# Mutations at the interface between a minibinder and a Bdellovibrionales peptidase domain

The binder covered a surface of β-strands and adjoining loops on the target, a peptidase S24/S26A/S26B/S26C domain-containing protein from unclassified Bdellovibrionales.

Target sequence: MACGLFGIQEDHFESYQSLDERFIKNKTSTFFFEATGYSMEPMIFERDILIVDRAMTPVSGQIVVASVNGSFVCKTYIKKRDQVILRSENKKVKDLMVTGEIEMHLFGVVIGIYRKFPVFD

Starting 63-residue binder: QFEEDLRFRFPRGGDNAEEMAEELEAFMREIREEARRRGRISAAARRLLRELEAIAAQLRAMQ

The predicted pose of the binder on its target:
């Protein structure tokens, strides 16, 4: 059956890409973490998936994953002169000033997040 | 403080698992180098290293 103007099949579809192929520069340096807390609300919510690139060096203002005293956290990286501050985007959570008593190891830069909403069958 | 943790997500089907294990091991070396500069390794660093070693071993086992 012939279709009208809107029934014509378009042949210009690009092949589908996975989301990781569209956003990930290097899969071997890219890690995924699930957020389990509230310190980055309203930017990042619990159960969001963080896409983290270990090959990147952060600039001030970027979101990072770091280990702080043995625990992985997600914070905004702020560098002022010789000082690093790990800022929570939730205003109810205080900044963490990285002093000599704090063991901080930068893991990588958060280059994106994704959040799936429930889909009921 | 920071009252939240992140949960590592393992790759599906083992894709890139060995290379990811190598990256975790590089991170572990960074932790060990900092401990050497401090002249000792903290209890927190020891726990983190054990956890990372377990994750790296799981990644390699996915091959």
């Amino acid at each position: 059956m012939a279709c009208g103007l809107f029934g014509i099949q378009e042949d210009h579809f690009e092949s589908y890409q996975s989301l990781d192929e569209r956003f990930i520069k290097n899969k071997t340096s890219t890690f995924f973490f699930e957020a389990t807390g509230y310190s980055m609300e309203p930017m990042i919510f619990e159960r969001d998936i963080l896409i983290v690139d270990r090959a990147m060096t952060p600039v001030s203002g970027q979101i990072v994953v770091a280990s702080v005293n043995g625990s992985f956290v997600c914070k905004t990286y702020i560098k002022k002169r010789d000082q690093v501050i790990l800022r929570s985007e939730n205003k109810k959570v205080k900044d963490l000033m990285v002093t000599g008593e704090i063991e901080m190891h930068l893991f990588g830069v958060v280059i994106g997040i994704y959040r799936k909403f429930p889909v009921f069958d | 403080q920071f009252e939240e943790d992140l949960r590592f997500r393992f790759p599906r089907g083992g894709d890139n698992a060995e290379e990811m294990a190598e990256e975790l091991e590089a991170f572990m070396r960074e932790i060990r180098e900092e401990a050497r500069r401090r002249g000792r390794i903290s209890a927190a660093a020891r726990r983190l290293l054990r956890e990372l070693e377990a994750i790296a071993a799981q990644l390699r086992a996915m091959q």

A short binder strand paired with the target backbone around Glu34, while two helices lay across target Phe31, Arg54, Phe72, His105 and Phe107. All structures and effects on binding were computed predictions, not measurements. Each round mutated the template, the best design up to that point.

## Round 1: Q1M/L6K/F27H

Binder Gln1 had no stable contact, Leu6 nestled among target Phe33, Val65 and Phe72, and binder Phe27 lay against target Arg54, Phe72, His105 and Phe107. The mutations were predicted to disfavor binding strongly. Lys6 lost target Val65, and His27 kept only target Arg54. Placing polar groups at two largely hydrophobic sites probably explained the loss.

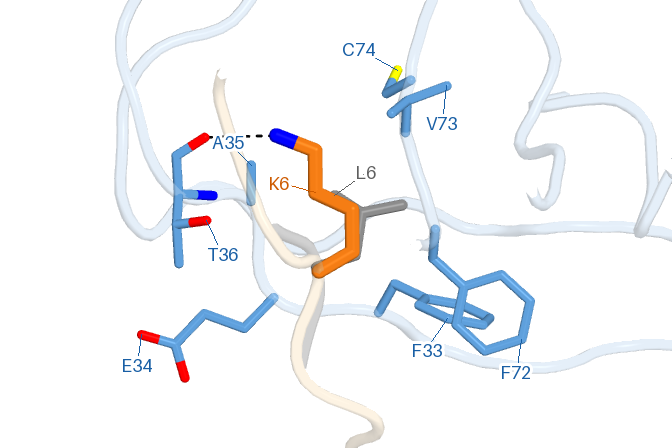
L6K near target Phe33, Thr36 and Phe72, with the old side chain gray, the new one orange and target residues blue. Here and below, any dashes link polar atoms that lie close in one sampled model; a bond that most other predictions lack is treated as absent in the text.

## Round 2: E23G/R47K/L48I

Binder Glu23 touched target Phe31 and formed a salt bridge with Arg54. Binder Arg47 had no stable partner, and Leu48 met target Gly70 and Phe72. Calculations indicated little effect on complex formation, and the template was kept. The salt bridge disappeared, Ile48 packed as leucine had, and Lys47 hydrogen-bonded to target Gly70 and Ser71, possibly compensating.

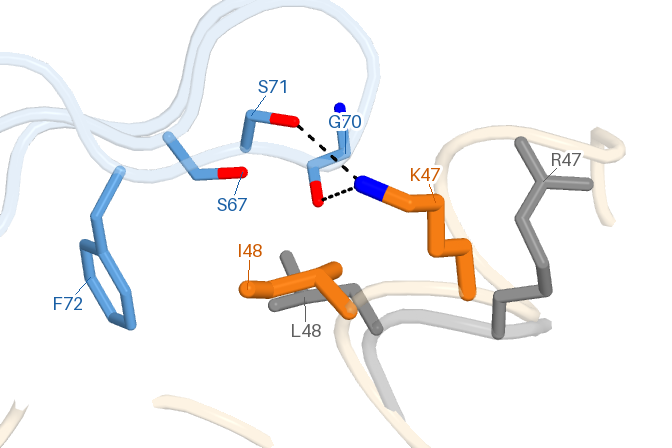
L48I/R47K near target Gly70, Ser71 and Phe72.

## Round 3: L6R/E19D/A44M

Binder Leu6 occupied the hydrophobic site between target Phe33 and Phe72, while Glu19 and Ala44 touched target Thr28 and Asn69, respectively. The modelled hold on the target loosened greatly. Asp19 kept its contact, but Arg6 and Met44 only grazed the surface. As in round 1, a long, charged side chain seemed ill suited to position 6.

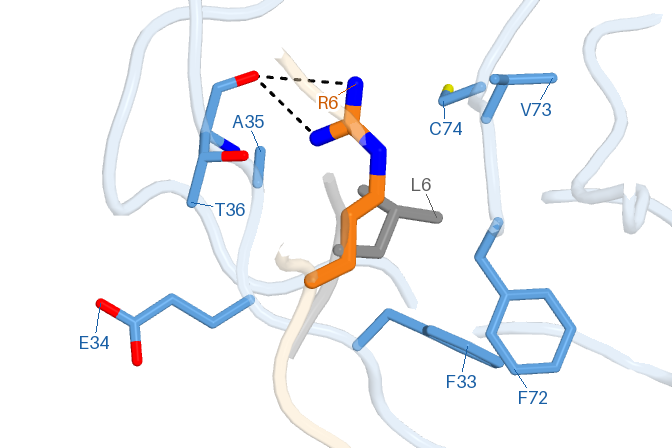
L6R near target Phe33, Phe72 and Cys74.

## Round 4: E4H/F8L/F27I

Binder Glu4 bonded to target Ser39 and Lys75, Phe8 rested on target Phe31 and Phe33, and Phe27 covered the aromatic patch around target Phe107. Much weaker binding was computed. The binder could not be placed reliably, so its contacts offered no explanation, although removing two aromatic rings was a plausible cause.

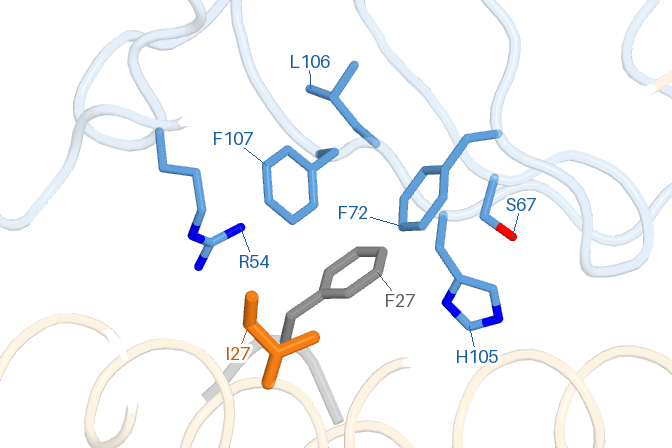
F27I near target Arg54, Phe72, His105 and Phe107.

## Round 5: F8V/L24M/L52I

Binder Phe8 spanned target Phe31 and Phe33, Leu24 touched target Phe31 and Phe107, and Leu52 met target Phe72. These interface mutations disfavored binding in the model. Met24 and Ile52 kept the same partners, but Val8 reached only target Phe33, suggesting that valine was too short to bridge both rings.

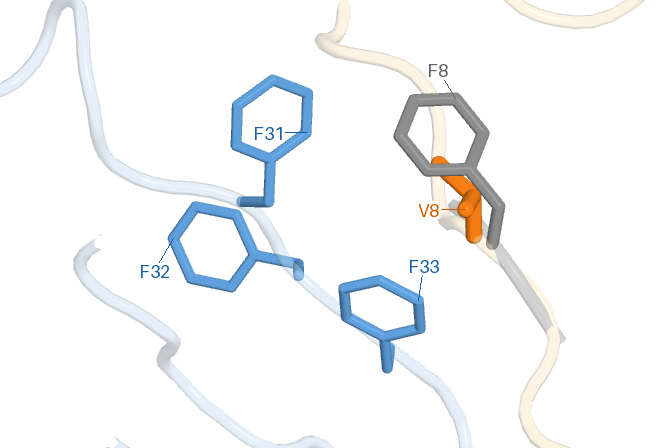
F8V near target Phe31, Phe32 and Phe33.

## Round 6: A26E/A44S/A54S

Binder Ala26 brushed target Arg54, Ala44 touched target Asn69, and Ala54 had no stable contact. Calculations indicated a neutral effect on complex formation, leaving the template in place. Contacts stayed similar, and Glu26 formed no salt bridge. These peripheral positions apparently tolerated polar side chains.

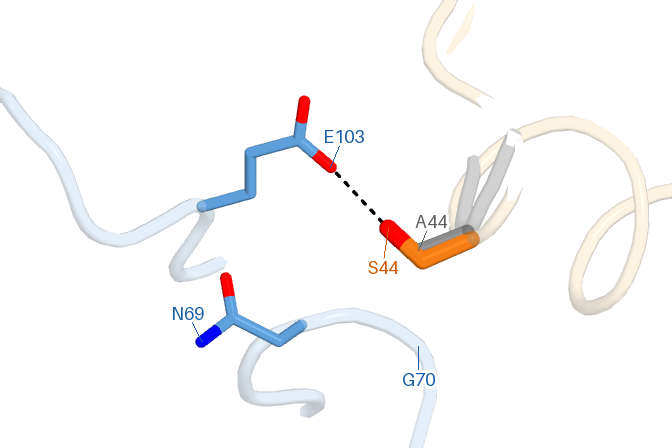
A44S near target Asn69, Gly70 and Glu103.

## Round 7: E19R/E23A/A45G

Binder Glu19 touched target Thr28, Glu23 engaged target Phe31 and Arg54, and Ala45 skimmed target Glu103. The predicted hold loosened greatly. Arg19 kept its contact and Ala23 lost the salt bridge, but that loss had been tolerated in round 2, so the contacts did not explain the result. Charge reversal at position 19 or a helix-weakening glycine at 45 may have contributed.

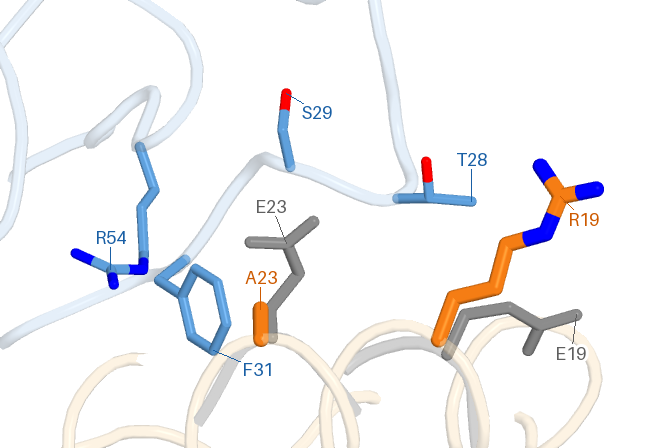
E23A/E19R near target Thr28, Phe31 and Arg54.

## Round 8: E4K/F27Q/E34D

Binder Glu4 paired with target Lys75, Phe27 sat on the aromatic patch, and binder Glu34 leaned on target His105. Computed binding was much weaker. Lys4 lost the salt bridge, Gln27 made only a hydrogen bond to target Arg54, and Asp34 disengaged. Lost aromatic packing was a likely cause, perhaps compounded by positive charge near target Lys75.

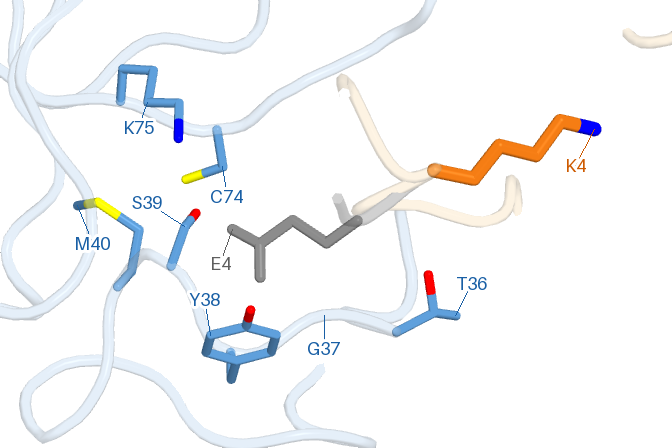
E4K near target Thr36, Ser39 and Lys75.

## Round 9: E4Y/F8V/E23Q

Binder Glu4 and Glu23 formed salt bridges with target Lys75 and Arg54, respectively, and Phe8 spanned target Phe31 and Phe33. The combination was predicted to disfavor binding. Tyr4 rested on target Ser39, both salt bridges were gone, and Val8 again missed target Phe31, a plausible weakness shared with round 5.

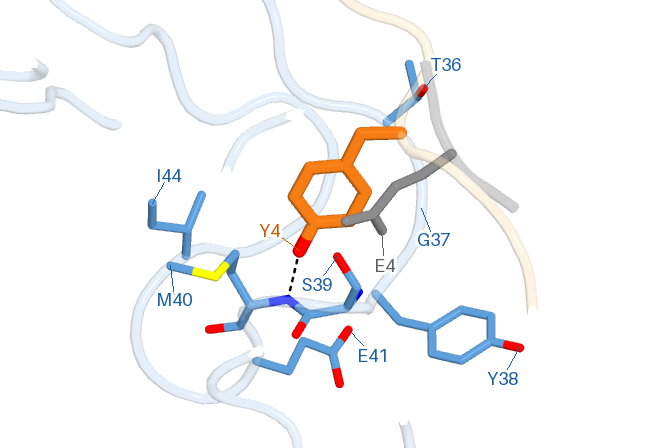
E4Y near target Gly37, Tyr38 and Ser39.

## Round 10: E4D/L6V/R9V

Binder Glu4 bonded to target Ser39 and Lys75, Leu6 filled its hydrophobic site, and Arg9 formed a salt bridge with target Glu34. Calculations indicated that the mutations favored complex formation, and this design became the template.

Asp4 hydrogen-bonded to the backbone of target Phe72, while binder Asp5 took over the bridge to target Lys75 and bonded to the Cys74 backbone. Val6 still met target Phe33 and Phe72. Val9 lost the salt bridge but kept its backbone pairing with target Phe32. Strand-favoring valines and a rearranged acidic loop may have acted together, as no mutation was tested alone.

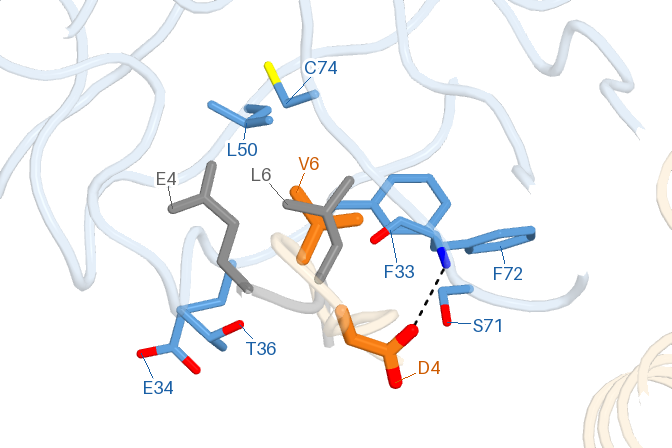
L6V/E4D near target Phe33, Thr36, Ser71 and Phe72.

## Round 11: D5N/V9A/E30N

Binder Asp5 now anchored a polar network including target Thr36, Ser39, Cys74 and Lys75. Val9 lay along target Phe32 to Glu34, and binder Glu30 paired with target Arg54. The modelled hold loosened. Asn5 kept only its bonds to target Thr36, Ala9 lost target Glu34, and Asn30 made no salt bridge. The loop network probably depended on the carboxylate at position 5.

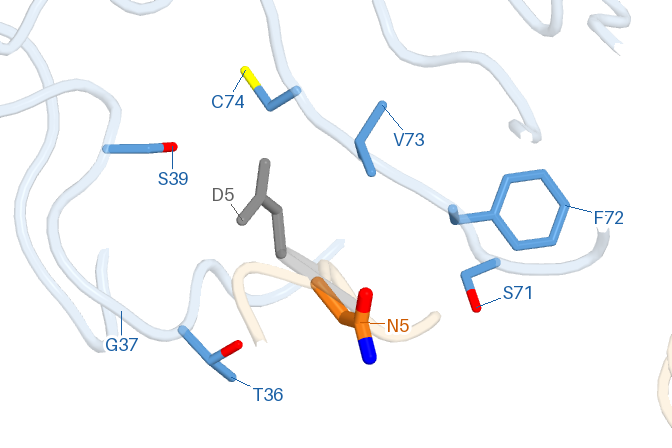
D5N near target Thr36, Ser39 and Cys74.

## Round 12: F2A/D4N/E19S

Binder Phe2 packed against target Val68 and Leu96, Asp4 bonded to target Thr36 and Phe72, and Glu19 touched target Thr28. Computed binding was essentially unaltered, and the template stayed. Ala2 gave up the packing, whereas Asn4 and Ser19 preserved those other contacts. Neither the ring at position 2 nor the charge at 4 seemed essential.

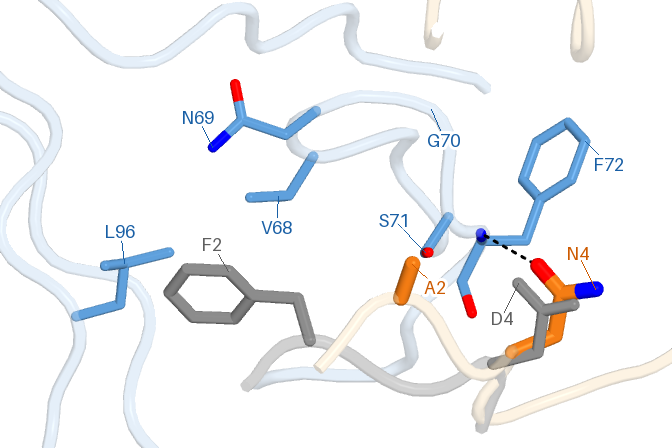
D4N/F2A near target Val68, Ser71, Phe72 and Leu96.

## Round 13: V6I/M20I/F27Y

Binder Val6 touched target Phe33 and Phe72, Met20 met target Phe31, and Phe27 covered the aromatic patch. The mutations had a neutral predicted influence and were not retained. Ile6 additionally reached target Val65, Ile20 kept its partner, and Tyr27 preserved the ring's packing while hydrogen-bonding to target Ser67 and His105. Conserved hydrophobic and aromatic character probably accounted for this tolerance.

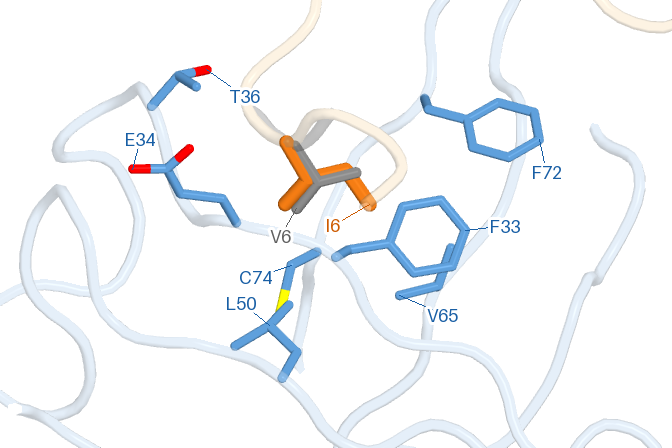
V6I near target Phe33, Val65 and Phe72.

## Round 14: E3H/D4E/R38I

Binder Glu3 only skimmed the target, Asp4 bonded to target Thr36 and Phe72, and Arg38 bonded to the backbone of target Gly100 and Ile102. Calculations indicated no clear change in complex formation, so the template stood. His3 and Ile38 made no stable contacts, and Glu4 shifted to target Gly37 and Ser39. New backbone pairing between binder Val6 and target Phe72 may have offset the losses.

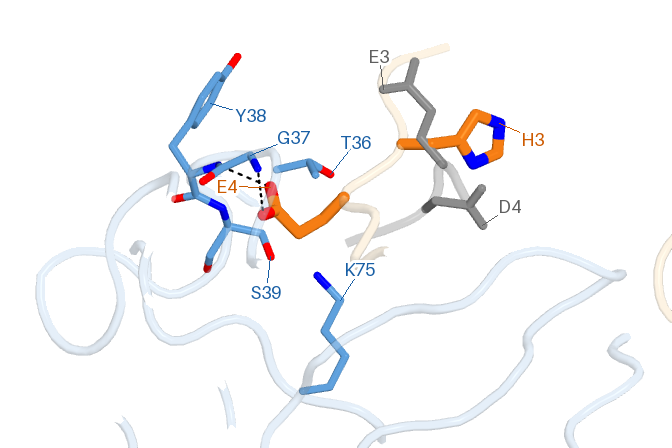
D4E/E3H near target Gly37, Ser39 and Lys75, with the old binder superimposed on the new pose.

## Round 15: F8V/A26E/E34L

Binder Phe8 bridged target Phe31 and Phe33, Ala26 brushed target Arg54, and binder Glu34 touched target His105. The predicted hold loosened. Glu26 and Leu34 kept similar contacts, while Val8 once more lost target Phe31, making it the likeliest cause.

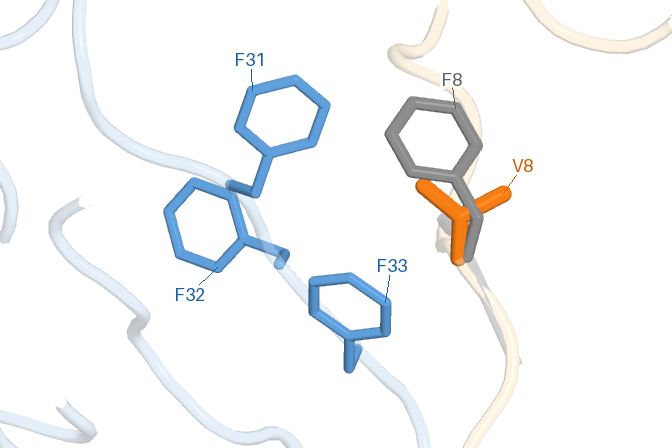
F8V beside target Phe31 and Phe33.

## Round 16: E23G/L48I/E51K

Binder Glu23 engaged target Phe31 and Arg54, Leu48 touched target Gly70 and Phe72, and Glu51 had no stable partner. Tighter binding was computed, and the mutations were retained. Gly23 largely withdrew from contact, Ile48 additionally reached target Ser67, and Lys51 hydrogen-bonded to the backbone of target Gly70. Binder Phe27 exchanged target Phe72 for Leu106. Because E23G/L48I had been neutral alongside R47K, E51K was a plausible contributor, although the template had also changed since then.

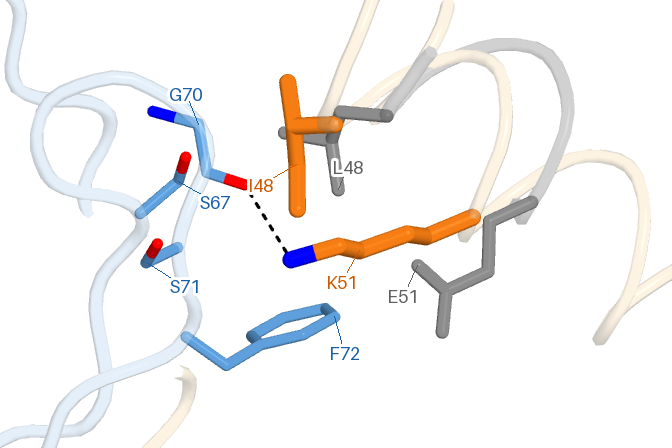
L48I/E51K near target Ser67, Gly70 and Phe72.

## The E4D/L6V/R9V/E23G/L48I/E51K design

The best design combined rounds 10 and 16. Its interface was modelled with confidence, and it was predicted to bind better than the starting binder.

Final sequence: QFEDDVRFVFPRGGDNAEEMAEGLEAFMREIREEARRRGRISAAARRILRKLEAIAAQLRAMQ

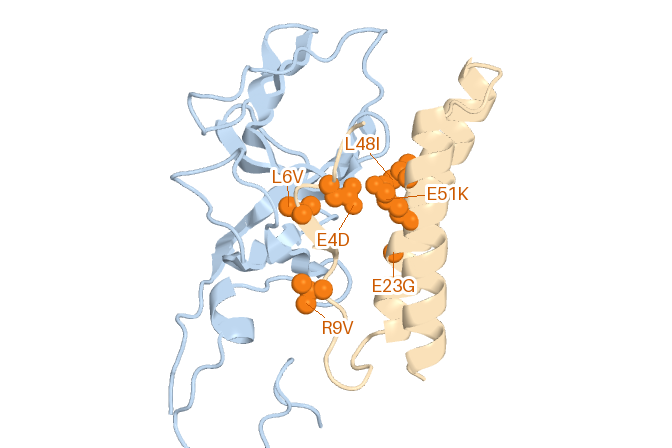
The final complex, with the target pale blue, the binder pale orange and side chains that differ from the start as orange spheres.

The predictions favored a binder strand paired with the target backbone, carrying an aliphatic residue at position 6, phenylalanine at 8 to span target Phe31 and Phe33, and, in the best design, valine at 9. Aspartate at 5 tied the preceding loop to target Ser39 and Lys75. On the helices, they favored phenylalanine or tyrosine at 27 against target His105 and Phe107, and the best design had hydrophobic residues at 20, 24, 48 and 52, with lysine at 51 reaching target Gly70.

The changes to avoid, each inferred from combined mutations, were positive charge at binder position 6, a smaller side chain at 8, histidine, glutamine or isoleucine at 27, and probably loss of the charge at 5.